# Mutating an antibody against a putative pre-16S rRNA nuclease

We start with an antibody Fv, a heavy and a light variable domain, set against a largely helical face of a putative pre-16S rRNA nuclease from Burkholderiaceae.

Target: MSVAPEREATLLAFDYGEKRIGVAVGNSLTKSARPLVVVQNRNRDYRFAELGKLIGEWKPDALVVGLPMHPDGTPHAMTQQAKRFGNQLNGRFNLPVTWVDERYSSVEAEAGVRSGVARAELLDAEAACIILQQYFEESGLPR

Starting design: VH: EVQLQQSGPELEKPGASVKISCKASGYRFLSFNINWVKQSNGKSLEWIGNIFPLLGTASYNQKFKGRATLTVDKSSSTAYMQLKSLTSEDSAVYYCARFGDDSDSFAYWGQGTTLTVSS VL: DIQMTQSPASLSASVGETVTITCRASKNIEKELAWYQQKQGKSPQLLVYNAKNLEEGVPSRFSGSGSGTQFSLKINSLQPEDFGSYYCQHDYAKPYTFGGGTKLEIK

Predicted structure:
């Protein structure tokens, strides 16, 4: 029998973009993640009103934000925006935020087959799911 | 119209506790943090912390952690700040404040509550 | 914690002059900076958010500028009602911190 697991937690993860924010939900005990929704990033009031509805519905214990970086580790144009977005989530909702470095995800491993249908809205939510899966993989690593 | 109405002046002795209220109206109380700010000597401004009413979660400036407690009463749309183990350095004006709709800046402020801690 | 260094601490100027107040952050805070005006005996009032955006109802003689670590509030054609104290504050990350204030006195 294993030691009693740590507290089960619900997480929301975000793929922040200038036009859209992809959202995924997951469970820290089962390390499961699934895409949830795409929120339009019209303006600060609109996006946080919509995110507030998700927070109220899911009552997550923690939040995860993807941190885009160039492969060589230099900041991407979106890096500062993703950092600011995570800080705004923490500031408005008082939930802990972890940023996940997107350089290490297995992005689009099956991308060559999935593109038979226009799914731009779903792609952002799928990206958030990958971010959350990466979070679970990194938090499970011994070093 | 967004309004934050604070409780009146307080006079306390060192070592006592005080609880200041901030009644909100004109907006969805559960949707916005209530922030608390201390102003010492009519000049220095310090953020004490905030509370998110929907979840009841509070964050504190480390300087006030352990002495300040932030709570809400959802049914009355009222936020509270309790400050314990008072000293003369706690004599100040205390404000509650809320972010603007389009900003994370304090667009709305209560009228302030003066606390005097006399030895 | 991000420190906000505001200068000058006090400033005297005549009606009609243009004045500038500066604020420096100890770390890059992007454009997450606000300016407040406080008249004696009153609560602070938001003038500028996101470094450059005027709050509704604020006269156009006020303008904010800057990003990163250096910020300014400019008041063109100073009016008698502009007398008071001014504070910068960052909202980049908790804890939020304020500058030390600038007391603007009309000569």
């Amino acid at each position: 029998m294993s030691v009693a697991p740590e507290r089960e937690a619900t997480l929301l993860a975000f793929d922040y973009g200038e036009k859209r924010i992809g959202v995924a939900v997951g469970n820290s005990l089962t390390k499961s993640a699934r895409p949830l929704v795409v929120v339009q990033n019209r303006n600060r009031d609109y996006r946080f009103a919509e995110l507030g509805k998700l927070i109220g519905e899911w009552k997550p214990d923690a939040l995860v934000v993807g941190l885009p970086m160039h492969p060589d580790g230099t900041p991407h144009a979106m890096t500062q925006q993703a950092k600011r977005f995570g800080n705004q989530l923490n500031g408005r909702f008082n939930l802990p935020v972890t940023w996940v470095d997107e350089r290490y995800s297995s992005v689009e491993a099956e991308a060559g087959v999935r593109s038979g249908v226009a799914r731009a809205e779903l792609l952002d939510a799928e990206a958030a799911c990958i971010i959350l899966q990466q979070y679970f993989e990194e938090s499970g690593l011994p070093r | 119209e967004v309004q934050l109405q604070q409780s009146g002046p307080e006079l306390e002795k060192p070592g006592a506790s005080v609880k200041i209220s901030c009644k909100a109206s004109g907006y969805r109380f559960l949707s916005f943090n209530i922030n608390w700010v201390k102003q010492s000597n009519g000049k220095s401004l310090e953020w004490i912390g905030n509370i998110f009413p929907l979840l009841g979660t509070a964050s504190y400036n480390q300087k006030f952690k352990g002495r300040a407690t932030l709570t809400v009463d959802k049914s009355s749309s009222t936020a509270y700040m309790q400050l314990k183990s008072l000293t003369s350095e706690d004599s100040a004006v205390y404000y509650c404040a809320r972010f603007g709709d389009d900003s994370d800046s304090f667009a709305y402020w209560g009228q302030g509550t003066t606390l005097t801690v006399s030895s | 914690d991000i420190q906000m260094t505001q200068s000058p601490a006090s400033l005297s100027a005549s009606v009609g002059e243009t004045v500038t107040i500066t604020c420096r952050a100890s770390k890059n805070i992007e454009k997450e900076l606000a300016w407040y005006q406080q008249k004696q005996g009153k609560s602070p009032q938001l003038l500028v958010y996101n470094a450059k955006n005027l709050e509704e109802g604020v006269p156009s003689r006020f303008s904010g500028s800057g990003s990163g670590t250096q910020f300014s509030l400019k008041i063109n054609s100073l009016q008698p009602e502009d007398f008071g104290s001014y504070y910068c504050q960052h909202d980049y990350a908790k804890p939020y911190t304020f500058g030390g204030g600038t007391k603007l006195e009309i000569k």

All the structures and binding effects here are computed, and none is measured. H: and L: mark the antibody's heavy and light chains, each numbered sequentially, and residues without a prefix belong to the target.

CDR-H3 lies against R44, D45 and R92, and CDR-H1 reaches G91, R92 and N94. CDR-H2 covers I55 and the stretch from F93 to L95. The light chain follows the helix running from Q80 to G91. Each design mutates the best one so far, which we call the template.

## H:S103F

In CDR-H3, H:S103 hydrogen-bonds to R92 through its backbone. With phenylalanine here, predicted affinity falls. The ring only grazes R44 and R92, the hydrogen bond disappears, and H:F99 loses its contact with R92. The extra bulk probably disturbs the loop's fit.

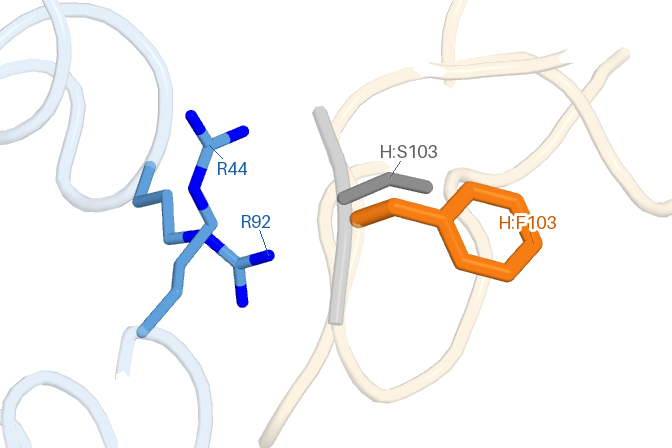
H:S103F beside R44 and R92, with the old side chain gray, the new one orange and target residues blue. These views use one predicted model apiece and draw its polar contacts as dashes; the text goes by what most predictions agree on, which may be fewer bonds.

## H:L54F, H:D104A and L:Y92K

H:L54 brushes G52 and G56, H:D104 forms salt bridges with R44 and R92, and the backbone of L:Y92 bonds to N87. Changing all three is predicted to diminish binding sharply, and the complex can no longer be modelled reliably. Removing the acid between two arginines is a plausible cause, though any of the mutations could contribute.

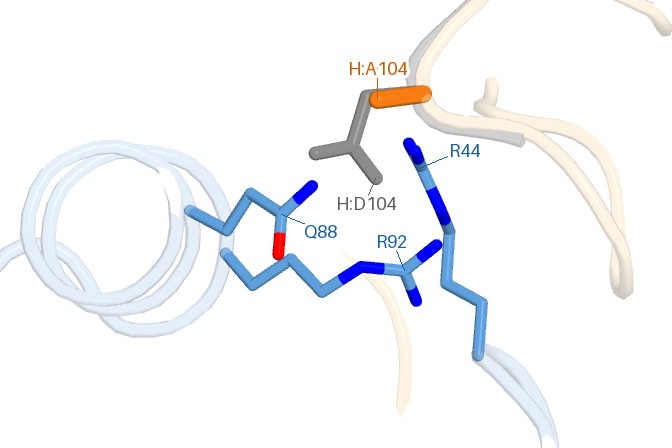
H:D104A overlaid on the template's pose, with R44, Q88 and R92.

## H:N33S and L:A93T

H:N33 rests against R92 and hydrogen-bonds to N94 and the G91 backbone, while L:A93 just skims N87. Predicted affinity holds about level, so we keep the template. Serine bonds to the R92 backbone instead, perhaps offsetting the lost contacts, and threonine stays as marginal as alanine.

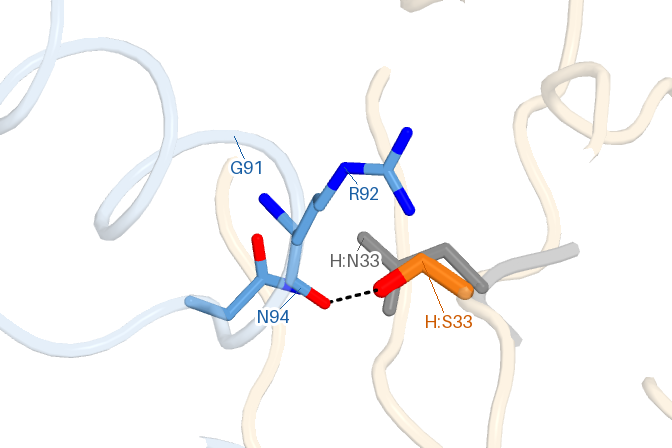
H:N33S with G91, R92 and N94.

## H:S103E and H:D104N

Now we move the negative charge one place along CDR-H3, changing both the serine that bonds to R92 and the aspartate that bridges R44 and R92. Predicted affinity falls steeply, and the antibody's placement becomes uncertain. Asparagine has aspartate's shape without its charge, so a neighboring acid may be no substitute. The longer side chain at H:103 could also interfere.

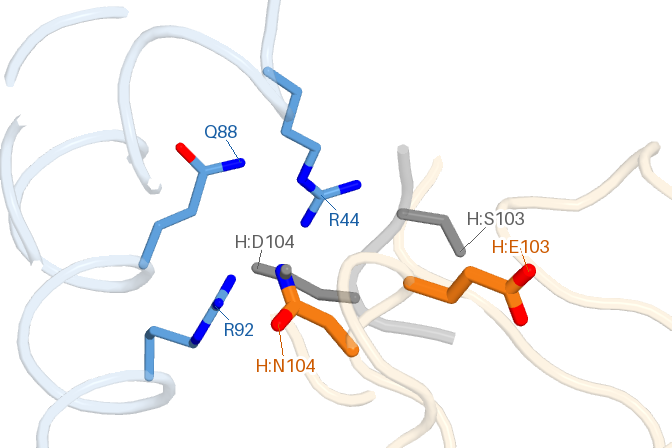
H:S103E and H:D104N near R44, Q88 and R92.

## H:F52Y and H:T57K

Over in CDR-H2, H:F52 lies against F93 and N94, and the backbone of H:T57 bonds to N94. This pair is expected to enhance affinity, and it becomes our template. Tyrosine keeps the ring's contacts. Lysine keeps the backbone bond and also reaches L95, presumably with the hydrocarbon part of its side chain. That added packing may help, but we cannot divide the credit between the mutations.

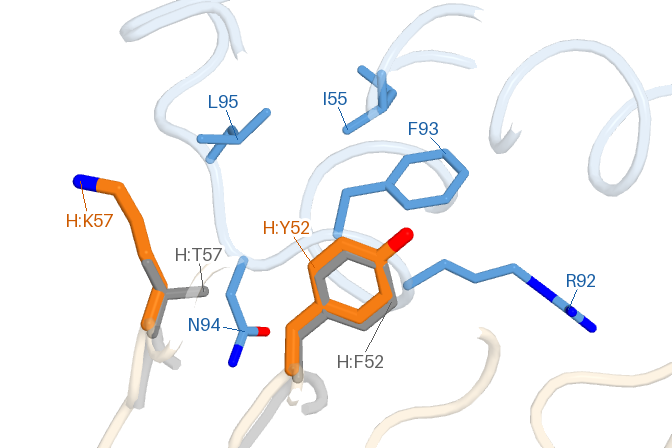
H:F52Y and H:T57K with I55, R92, F93, N94 and L95.

## H:Y52F and H:S103G

Here we remove the hydroxyl from the ring touching F93 and N94, and the side chain from the serine whose backbone bonds to R92. The combination is predicted to diminish binding. Phenylalanine holds F93 but slips from N94, while glycine preserves the bond to R92. Either a poorer ring fit or a more flexible CDR-H3 could be responsible.

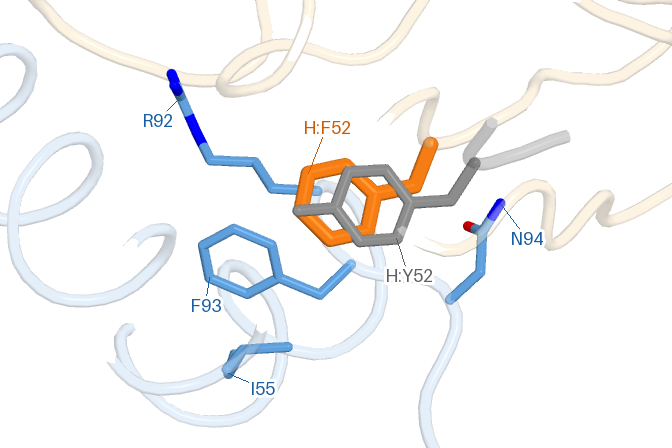
H:Y52F with I55, R92, F93 and N94.

## H:Y52K

What happens if the tyrosine against F93 and N94 becomes lysine? Predicted affinity falls a long way, leaving no dependable model of the complex. As this is the only mutation, we can infer that the site favors an aromatic ring, whose broad surface a flexible, charged chain cannot supply.

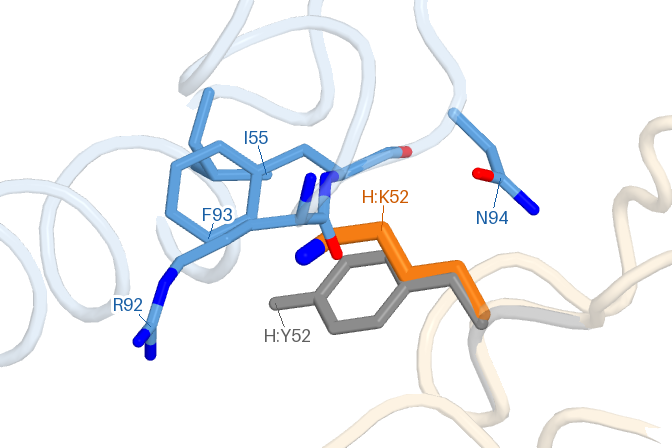
H:Y52K overlaid on the template's pose, with I55, R92, F93 and N94.

## H:D104R

Next we reverse the charge of H:D104, which pairs with R44 and R92 and also nestles against the latter. This is expected to reduce affinity greatly, and again the binding arrangement is unclear. A bulky positive group between two arginines would probably be repelled. Alanine, asparagine and arginine at this position have all accompanied large predicted losses, consistent with a need for the acid.

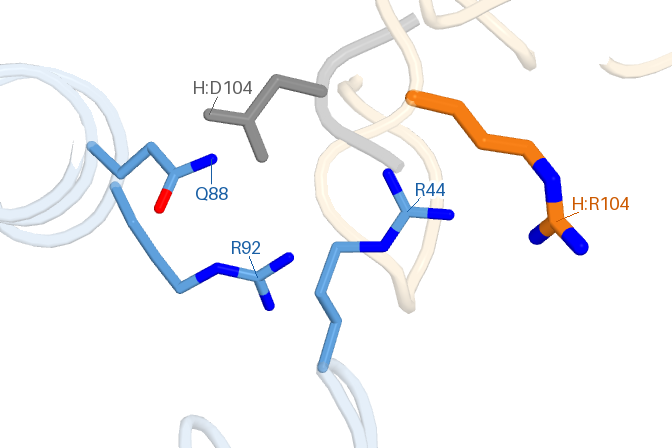
H:D104R with R44, Q88 and R92.

## H:S31R

H:S31, in CDR-H1, has no lasting contact with the target. With arginine in its place, predicted affinity rises, and we carry the mutation forward. The longer side chain forms a salt bridge with D45, bonds to its backbone and leans on A49. These new contacts seem to outweigh its closeness to the positive R92.

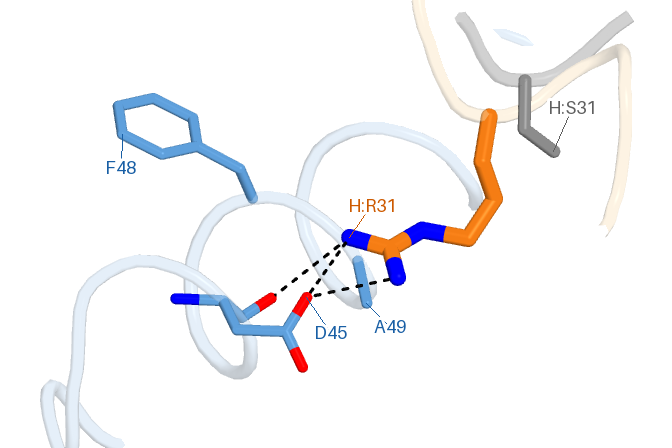
H:S31R with D45, F48 and A49.

## L:E32F

In CDR-L1, L:E32 lies along R84 and forms a salt bridge with it. Phenylalanine here is predicted to diminish binding. The ring still touches R84 but cannot pair with its charge, and a new bridge from L:D91 apparently fails to compensate. H:R31 also loses its hold on A49 and the D45 backbone, so the cost may extend across the interface.

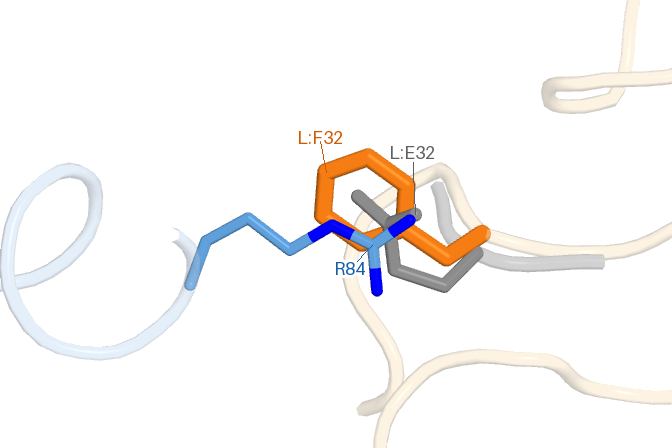
L:E32F beside R84.

## H:I51A and H:S103G

H:I51 makes only glancing contact with N94, and H:S103 has its backbone bond to R92. Shrinking both is expected to reduce affinity substantially. Yet those contacts persist, and although H:D102 loses a bond to the D45 backbone, the interface does little to explain so large a drop. Isoleucine may support CDR-H2 from within, and glycine may loosen CDR-H3.

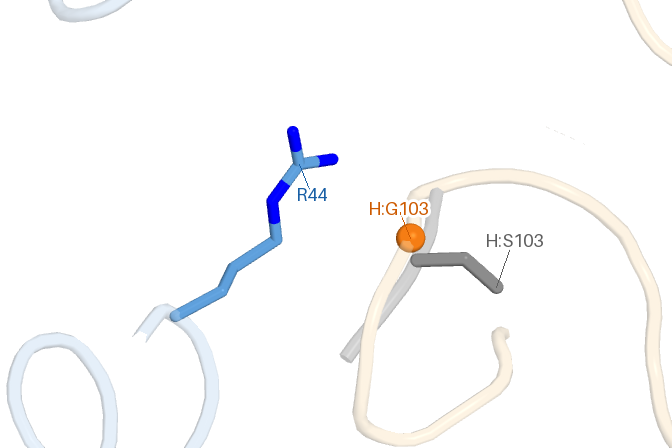
H:S103G near R44.

## H:D101K, L:E30L and L:E32D

H:D101 presses against D45, acid next to acid. L:E30 touches Q80, and in this template both it and L:E32 form salt bridges with R84. Together, the mutations are predicted to boost binding, and all three enter the template.

H:K101 removes a like-charge pairing and bonds to D45 backbone to backbone, though it makes no salt bridge. L:L30 gives up its bridge but lies against both Q80 and R84, while the shorter L:D32 keeps the charge pair with R84. L:A93 also settles against N87. Less repulsion and better packing are both plausible reasons, and neither is tested alone.

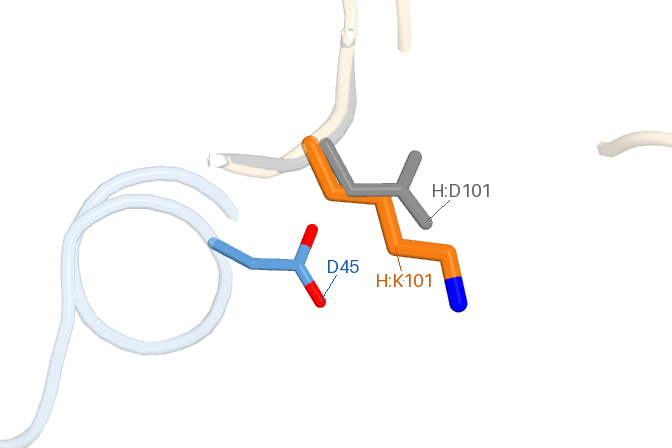
H:D101K beside D45.

## L:L30Y, L:K31W and L:N50Y

L:L30 covers Q80 and R84, L:K31 sits near the like charge of R84, and L:N50 in CDR-L2 is at the fringe of R44 and R84. With aromatics at all three, predicted affinity falls. The new contacts look attractive: L:Y30 keeps Q80 and R84, L:W31 lies against R84, and L:Y50 hydrogen-bonds to R44. However, L:D32 loses its close packing with R84. Crowding is possible, but the contacts give no clear explanation.

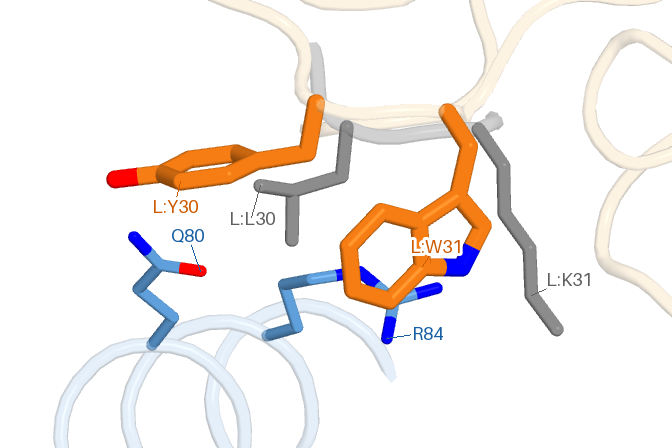
L:L30Y and L:K31W with Q80 and R84.

## H:F99Y

H:F99 rests against R92, and tyrosine adds a hydroxyl to its ring. Predicted affinity is essentially unchanged, so the template stands. The tyrosine keeps the packing and gains a hydrogen bond to R92, while H:S103 loses its own. One bond seems simply to replace another.

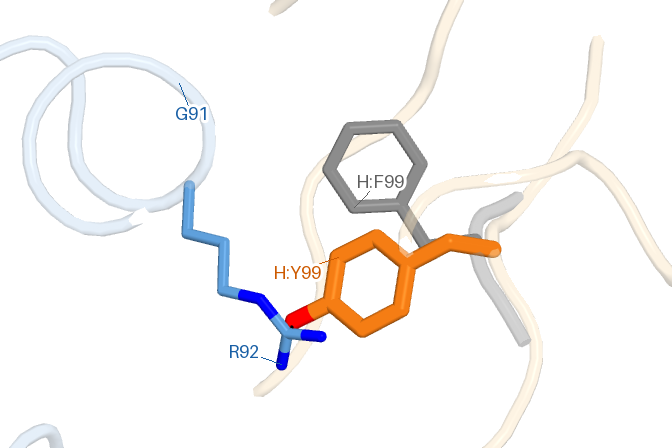
H:F99Y with G91 and R92.

## What this target wants from a binder

The best design carries H:S31R, H:F52Y, H:T57K, H:D101K, L:E30L and L:E32D. Its interface is modelled with confidence, and its predicted affinity is far above that of the starting design.

Final design: VH: EVQLQQSGPELEKPGASVKISCKASGYRFLRFNINWVKQSNGKSLEWIGNIYPLLGKASYNQKFKGRATLTVDKSSSTAYMQLKSLTSEDSAVYYCARFGKDSDSFAYWGQGTTLTVSS VL: DIQMTQSPASLSASVGETVTITCRASKNILKDLAWYQQKQGKSPQLLVYNAKNLEEGVPSRFSGSGSGTQFSLKINSLQPEDFGSYYCQHDYAKPYTFGGGTKLEIK

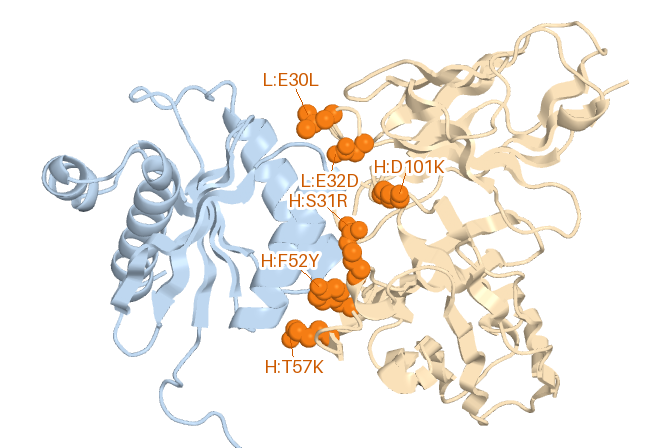
The final complex, with the target pale blue, the antibody pale orange and side chains that differ from the start as orange spheres.

The predictions favor matching charge locally. R44 and R92 call for aspartate at H:104, and R84 for an acid at L:32. Around D45 the preference reverses, with arginine favored at H:31 and lysine at H:101, the latter tested only alongside other mutations.

They also favor an aromatic ring at H:52 against F93, with tyrosine in the best design, and accept either phenylalanine or tyrosine at H:99 against R92. H:L55 and H:K57 supply nonpolar contact with L95, as L:L30 does with Q80 and R84. Hydrogen bonds from H:N50, H:K57 and L:K94 surround N94.

What should we avoid? The predictions argue against removing the acids at H:104 and L:32, putting lysine at H:52, or loading the light chain's edge with aromatics. They also favor leaving H:S103 alone, since every design that replaces it is expected to bind less well, although only phenylalanine is tested by itself.